Side-chain swaps in an antibody Fv directed at Arabidopsis HUA2

The target was ENHANCER OF AG-4 protein 2 (HUA2) from Arabidopsis thaliana, represented by this sequence: EAAISRDAFEGMLETLSRTRESIGRATRLAIDCAKYGLASEVVELLIRKLESESHFHRKVDLFFLVDSITQHSHSQKGIAGASYVPTVQAALPRLLGAAAPPGTGASDNRRKCLKVLKLWLERKVFPESLLRRYIDDIRASG

The starting antibody Fv had these heavy (H:) and light (L:) chains, each numbered sequentially: VH: QVQLVESGGGLVKPGGSLRLSCAASGFTFSDYYMSWIRQAPGKGLEWVSYISSSGSTIYYADSVKGRFTISRDNAKSSLYLQMNSLRAEDTAVYYCARESLTDEYNPWSGAFDIWGQGTLVTVSS VL: DIQMTQSPSSLSASVGDRVTITCQASQDISNYLNWYQQKPGKAPKLLIYDASNLKTGVPSRFSGSGSGTDFTFTISGLQPEDIATYYCQQYDNLPLTFGGGTKVEIK

Folding the sequences together gives this model.
Amino acid sequence: EAAISRDAFEGMLETLSRTRESIGRATRLAIDCAKYGLASEVVELLIRKLESESHFHRKVDLFFLVDSITQHSHSQKGIAGASYVPTVQAALPRLLGAAAPPGTGASDNRRKCLKVLKLWLERKVFPESLLRRYIDDIRASG
Amino acid sequence: QVQLVESGGGLVKPGGSLRLSCAASGFTFSDYYMSWIRQAPGKGLEWVSYISSSGSTIYYADSVKGRFTISRDNAKSSLYLQMNSLRAEDTAVYYCARESLTDEYNPWSGAFDIWGQGTLVTVSS
Amino acid sequence: DIQMTQSPSSLSASVGDRVTITCQASQDISNYLNWYQQKPGKAPKLLIYDASNLKTGVPSRFSGSGSGTDFTFTISGLQPEDIATYYCQQYDNLPLTFGGGTKVEIK
């Protein structure tokens, strides 16, 4: 059951697209994985997929999935899926470093990641000082 | 036939409360993000709130935050807006609107492809 | 909040005329902009999404263009049934915001 949920999520990542339907399905699978205590494993998988991904548009797809998981976790306080907020917070340096790298080829990536960080700031998903530092770092790297 | 029908509007004194309902038919309601959007008489459109398909993600405009509560019942294909501590500036036609399922994921709400006919809320002493 | 400045606030034109409405965002919103038509006494109707994509079933005389901060909505040959108020709406950032509207009339 835990292995089935993890395998389903991992398989979904191979076909992930930037559609509401695809990201929604992957998000539901990630929440299911958290029911079995696998939130850290899911986030580590996402980090590794982001770090190994060579296509900038795919990095955005994966980071938008991180956003979807984080938003659902934030809204479900006290439920199994809630464990993603602290787990994603701890992983933000690696997630952002992979999704929003410096350089001319990733300017769209940085812009989209900045929009997500601003949304998290407005929703108070993570501490304000943390988010402002990451926002400043990404702006400086462009 | 895809349809959204609002109800529950009426006349209420400042400080009062109203509960708006929106009945959806002709589509799988539980697949869609939904919003309330209002229009004061003779004025433009103002977004009020949205709720995700599962109900797990909710946003409010600052003008209504703390006073209004959006909710949904997917088993009844219904959207609700509980409006408390009403003020004169809340006077408007309130529309429920369905977010389109087209195009790419955006962490923000997108286009509204189906709207109801609206229900009038008048807040007057 | 992203302010959407829509121009003109109203206009009158003859049947067959080309009508142009502009919308300016207070910051870069990429192509996250939609256009709606609201006929008198009716709910708004989506015409164009993501700046330039015509919704299925909308007549081809309607079009949109632009990105960033400056957007244009065009009716290439105004028809009597196009009497309405037109609104732009951004969805790049919360809160979602609409332009002030452009009332289009036939003279």

All structures and outcomes described here were predicted rather than measured, and real binding may differ.

The first variant combined H:T102P, H:A111Y and H:I114Y, which left the binder's predicted hold on the target as poor as that of the starting design. The swaps added a rigid proline and two aromatic side chains to CDR-H3. The model could not place the antibody reliably with or without them, so no contacts could be assigned, and the starting design remained the baseline.

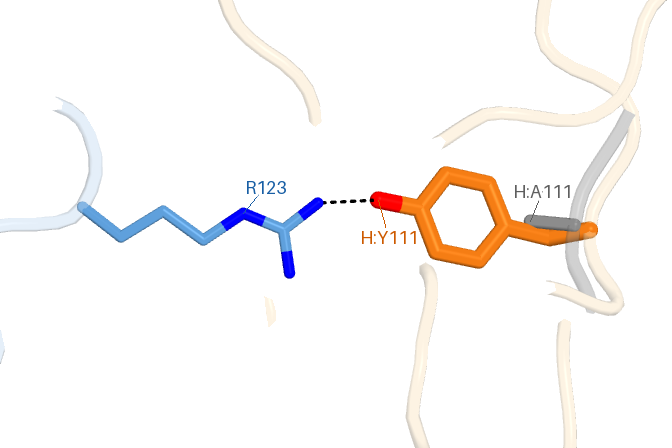
H:A111Y near target R123, with the old binder laid onto the new pose, the old side chain in gray, the new one in orange and the target in blue. Dashes in these pictures mark polar contacts in a single prediction; the text follows the consensus of the predictions, so the two can differ.

The model suggested that H:A111Y and H:I114Y, joined by L:S30Y, left affinity at its previous low level. This variant kept the CDR-H3 threonine and replaced a small CDR-L1 serine with tyrosine. The added aromatic surface produced no dependable binding mode, and the baseline was unchanged.

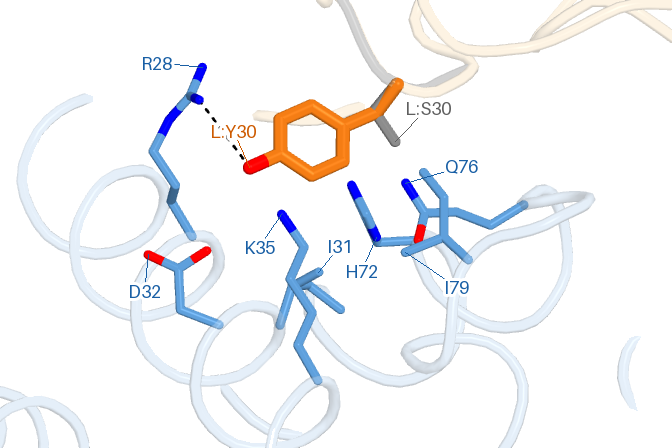
L:S30Y with target residues including R28, I31, D32 and K35, the old binder superimposed on the new pose.

The variant carrying H:D31S, H:T57D, H:A111Y and H:I114Y was predicted to bind as weakly as the baseline. Besides adding the CDR-H3 tyrosines, it removed a negative charge from CDR-H1 and introduced one into CDR-H2. Its placement on the target remained uncertain. It nevertheless became the new baseline, so all four swaps were carried forward without evident benefit.

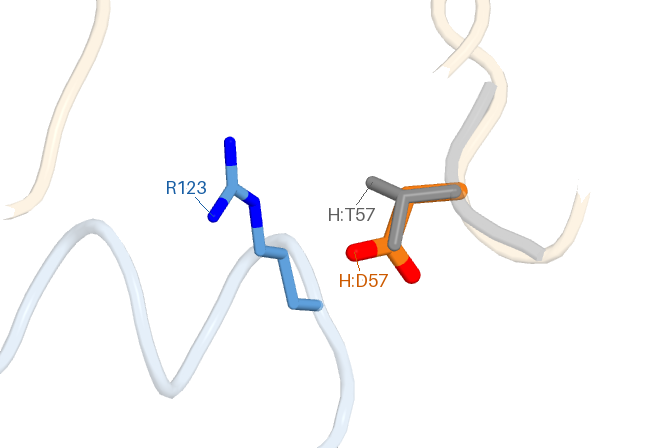
H:T57D near target R123, with the old binder laid onto the new pose.

With H:S31D, H:D57T and H:D103V in place, the binder appeared in the model to match the poor baseline. The first two swaps restored starting residues, while the third exchanged a CDR-H3 carboxylate for a hydrophobic branch. No credible interface emerged, and the swaps were dropped.

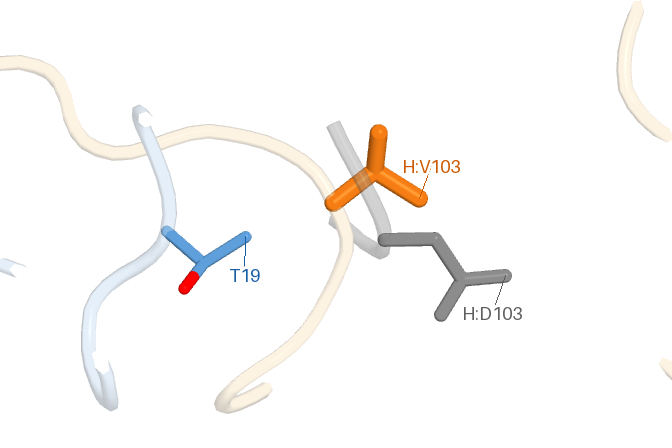
H:D103V near target T19, with the old binder overlaid on the new pose.

Once H:S31D, H:D57T and H:D103S were in the sequence, predicted affinity was again unchanged. A small polar residue at H:103 did no more than valine to settle the antibody on the target, and the baseline stood.

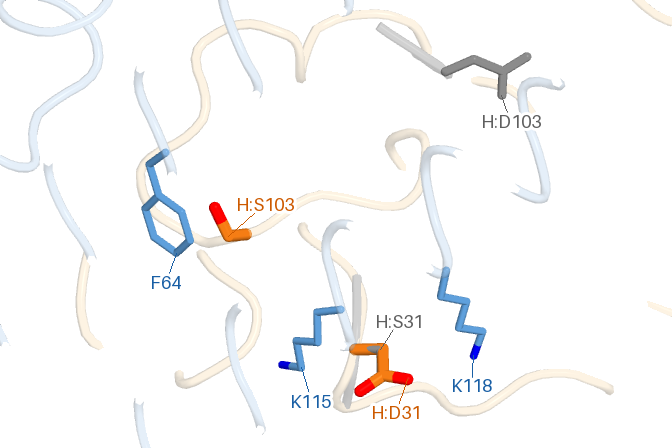
H:D103S and H:S31D with target F64, K115 and K118, the old binder laid onto the new pose.

Combining H:S31D, H:S56W and H:D57T left the computed hold as weak as before. Here the two reversions accompanied a bulky indole in CDR-H2. Tryptophan can bury a large surface, but the docking was too uncertain to identify a partner for it, and the variant was set aside.

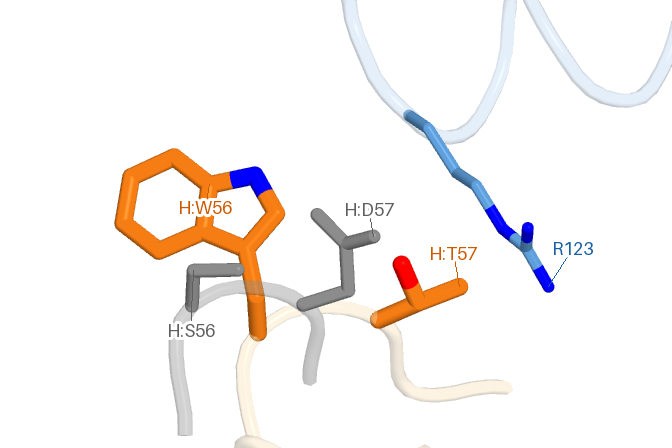
H:D57T and H:S56W near target R123.

The model suggested that H:D57Y, L:L94R and L:L96F made affinity far higher than that of the baseline. Where no contacts could previously be trusted, there was now a defined interface. In CDR-H2, H:Y57 hydrogen-bonded to target H74 and lay against target R123, as suits a side chain with both a polar hydroxyl and a flat ring. In CDR-L3, L:R94 rested against target E122 and formed a salt bridge with it, although it also approached the like charge of target R123. L:F96 made no persistent contact with the target.

The tyrosine and arginine may have anchored the antibody around target E122 and R123, but no swap was tested alone, and an indirect contribution from the phenylalanine could not be excluded. All three entered the baseline.

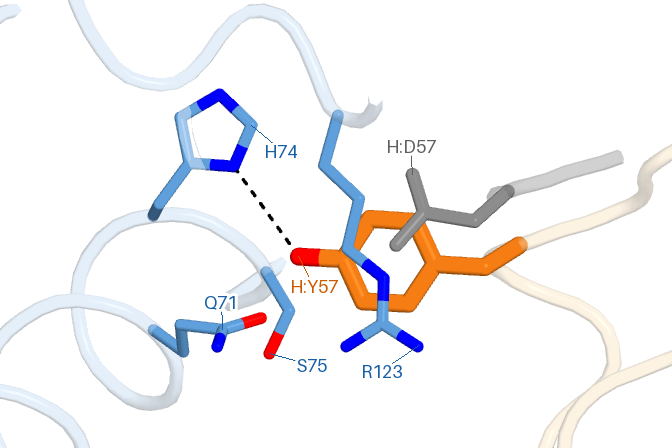
H:D57Y with target Q71, H74, S75 and R123.

The complex with the H:D103R and H:S109A variant was predicted to be about as tight as the baseline complex. In CDR-H3, H:D103 had formed a main-chain hydrogen bond with the backbone of target R20. Arginine preserved this bond, which requires no particular side chain, and added packing against target T19. Neither serine nor alanine at H:109 engaged the target consistently. Elsewhere, H:S53 and H:S54 gained contacts with target K77, and H:S56 hydrogen-bonded to the backbone of target S75. The contacts did not explain why these additions brought no gain, and the variant was not retained.

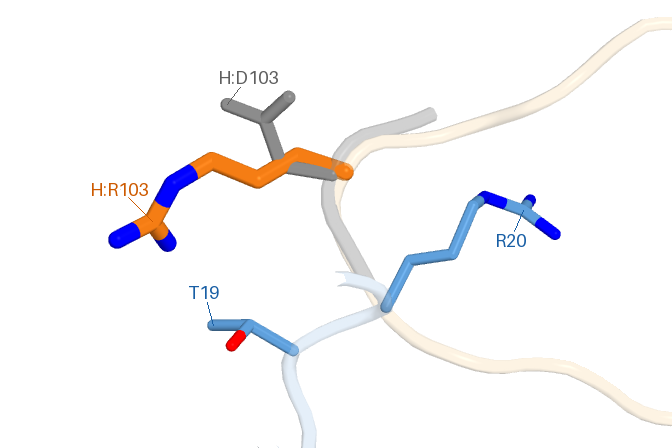
H:D103R beside target T19 and R20.

With H:D103R and L:S30D in place, the binder was predicted to outbind the baseline. H:R103 again kept the backbone bond to target R20 and packed against target T19. In CDR-L1, L:S30 had only grazed target R111, whereas aspartate packed against it and formed salt bridges with target R111 and K112, despite lying near the negatively charged target D108. H:P107 also gained contact with target D67.

Because H:D103R had brought no gain alongside H:S109A, charge pairing at L:30 was the likelier explanation, although L:S30D was not tested separately. Both swaps were carried forward.

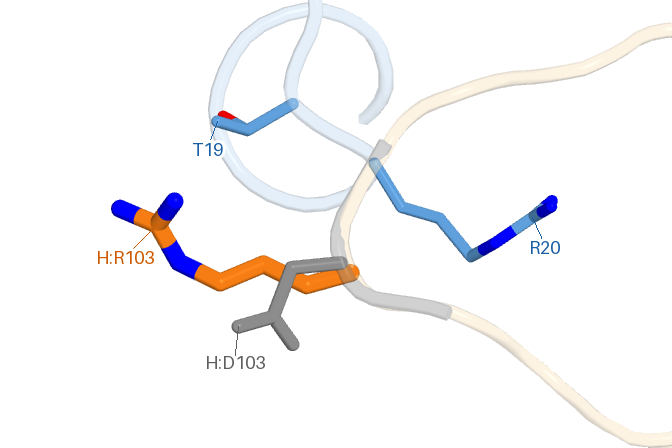
H:D103R in this variant, with target T19 and R20.

Once L:N93D was in the sequence, expected affinity was essentially unchanged. The CDR-L3 asparagine had made only glancing contact with target K115, and aspartate found no lasting partner despite its complementary charge. Packing was also lost between H:P107 and target D67, and between L:R94 and target E122. Position L:93 seemed peripheral to the interface, and the swap was not kept.

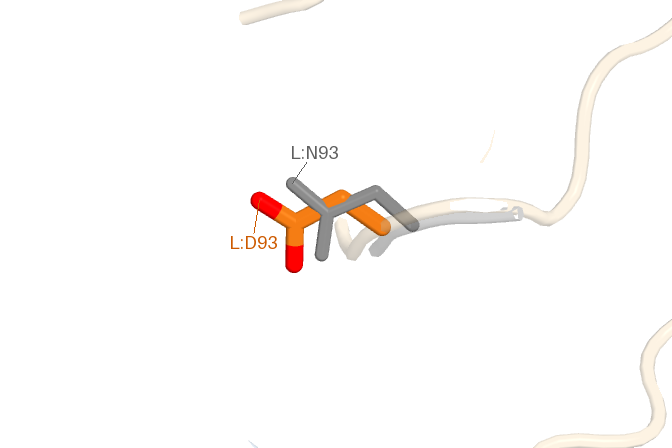
L:N93D, with no target residue close enough to be drawn.

Together, H:S31D, H:S35H and L:N93D left the modelled hold about as it was. Neither CDR-H1 position made sustained contact with the target before or after its swap. This time L:D93 exchanged the asparagine's marginal contact with target K115 for a salt bridge to target K118. An ion pair may return little more than the cost of removing water from its charges, which could explain the neutral result. The baseline was retained.

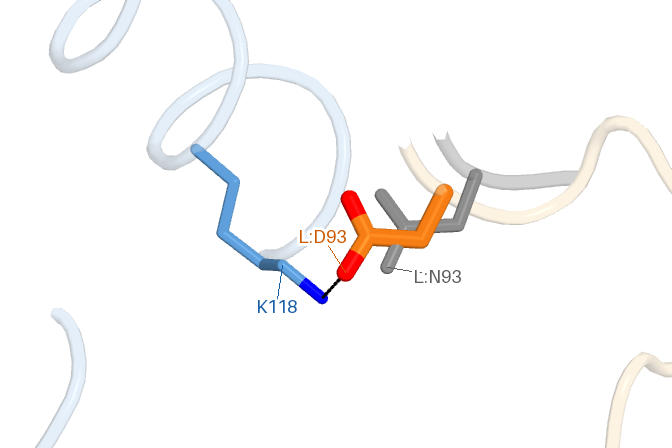
L:N93D beside target K118.

The model suggested that L:D30E raised affinity above that of the baseline. Glutamate kept the salt bridge to target R111, but gave up the aspartate's packing on that residue and its bridge to target K112. It also no longer lay close to target D108. Meanwhile, H:P107 gained packing against target L119 and lost it against target F64.

The extra methylene plausibly allowed the carboxylate to reach the arginine while escaping repulsion from the nearby acid. On that reading, the placement of the charge mattered more than the number of its partners. The swap joined the baseline.

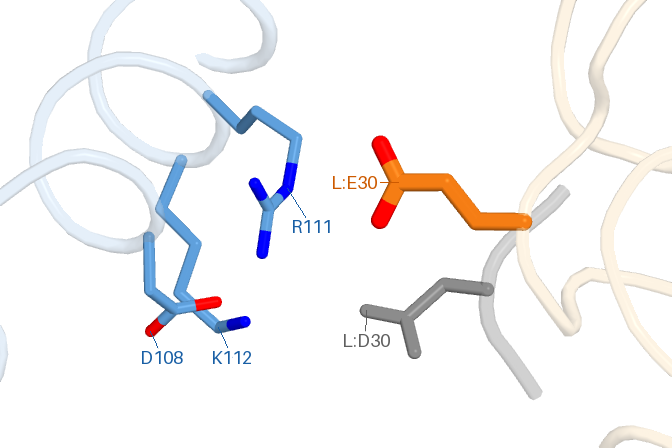
L:D30E with target D108, R111 and K112.

The variant carrying H:Y33D, H:R103Y and H:P107Y was predicted to bind far less tightly than the baseline. In CDR-H1, H:Y33 had hydrogen-bonded to target R123 and packed against it, whereas the shorter aspartate scarcely reached it, despite their opposite charges. H:Y103 still packed against target T19, but its backbone bonding moved from target R20 to R18. H:Y107 replaced the proline's packing on target D67 and L119 with packing on target I23, F64 and S68, and hydrogen-bonded to target D67 and the nearby backbone.

The antibody also shifted. H:S31 and H:Y59 gained hydrogen bonds, but H:Y50 lost its bond to target E122 and H:S56 lost contact with target S75. H:Y107 touched the surface that H:Y105 used in the baseline, so competition for that site may have compounded the loss of the H:Y33 ring. The individual effects could not be separated, and all three swaps were discarded.

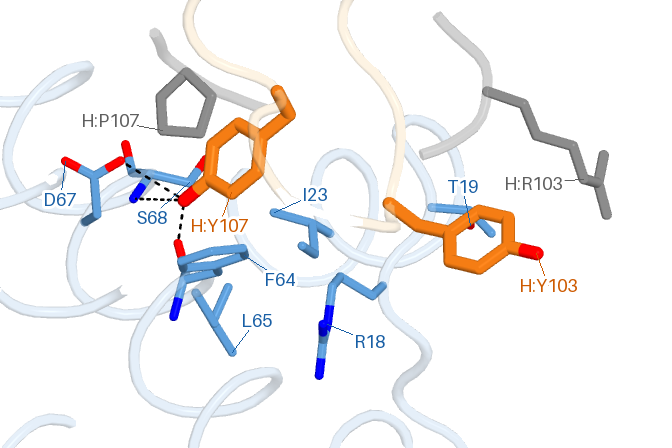
H:P107Y and H:R103Y with target residues including R18, T19, I23, F64, D67 and S68.

With H:Y105D in place, the binder appeared in the model to fall far short of the baseline. This CDR-H3 tyrosine had packed against the helical target residues I23, F64 and S68 and hydrogen-bonded to target D67 and the backbone of target S68, while its main chain paired with that of target R18. Aspartate lost these interactions and lay instead against target R18, T19 and R20. The antibody moved, and H:Y33 and H:Y50 lost their bonds to target R123, while H:Y33 picked up target E122 and H:S56 picked up target K124.

A short carboxylate was probably unable to cover the hydrophobic surface and was ill suited to the neighbourhood of target D67. Because this swap was made alone, it directly implicated H:Y105 as an anchor of the predicted complex. It was not kept.

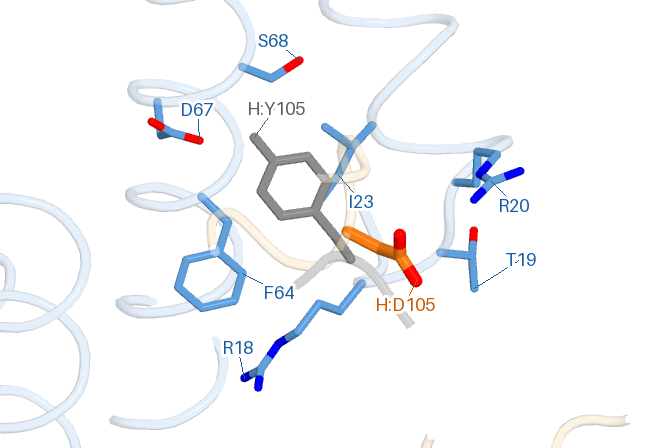
H:Y105D with target R18, T19, R20, I23, F64, D67 and S68.

The best design overall was the L:D30E variant, which had a confidently modelled interface and was predicted to bind far better than the starting antibody. It differed from the start by H:D31S, H:T57Y, H:D103R, H:A111Y, H:I114Y, L:S30E, L:L94R and L:L96F, giving this sequence: VH: QVQLVESGGGLVKPGGSLRLSCAASGFTFSSYYMSWIRQAPGKGLEWVSYISSSGSYIYYADSVKGRFTISRDNAKSSLYLQMNSLRAEDTAVYYCARESLTREYNPWSGYFDYWGQGTLVTVSS VL: DIQMTQSPSSLSASVGDRVTITCQASQDIENYLNWYQQKPGKAPKLLIYDASNLKTGVPSRFSGSGSGTDFTFTISGLQPEDIATYYCQQYDNRPFTFGGGTKVEIK

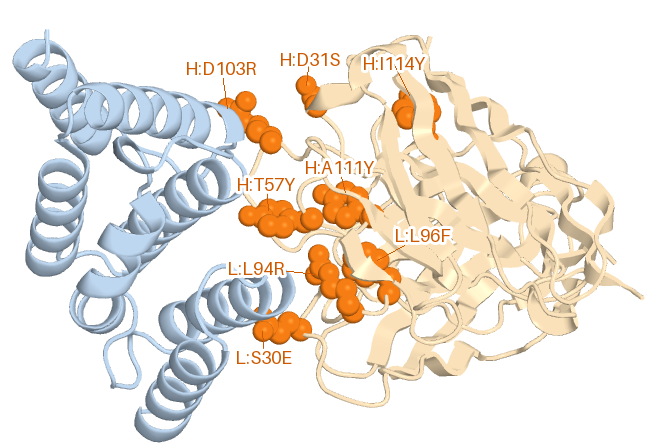
The whole final complex, with the target in pale blue, the binder in pale orange and the side chains that differ from the start as orange spheres.

Against HUA2, the predictions favored an aromatic core with charged residues around it. In CDR-H3, this meant tyrosine at H:105 against target I23, F64, D67 and S68, supported by H:P107 against target D67 and L119 and by H:W108 against target F64, K112 and K115. The main chain of this loop paired with target R18 and R20, and H:103 accommodated either aspartate or arginine. Tyrosines at H:33, H:50, H:57 and H:59 supplied rings and hydrogen bonds to the patch formed by target H74, S75, E122 and R123. In the light chain, the favored design placed an acid at L:30 opposite target R111, preferably glutamate, with L:D92 opposite target K115 and L:R94 opposite target E122.

The predictions argued against replacing H:Y105 with a short acid and, less specifically, against combining an acid at H:33 with tyrosines at H:103 and H:107. Extra acids at H:31 and L:93 offered no evident advantage. Although the site is rich in arginine and lysine, negative charge appeared to improve predicted binding only where it reached a basic partner without displacing an aromatic contact, and it fared best when clear of the target's own acids.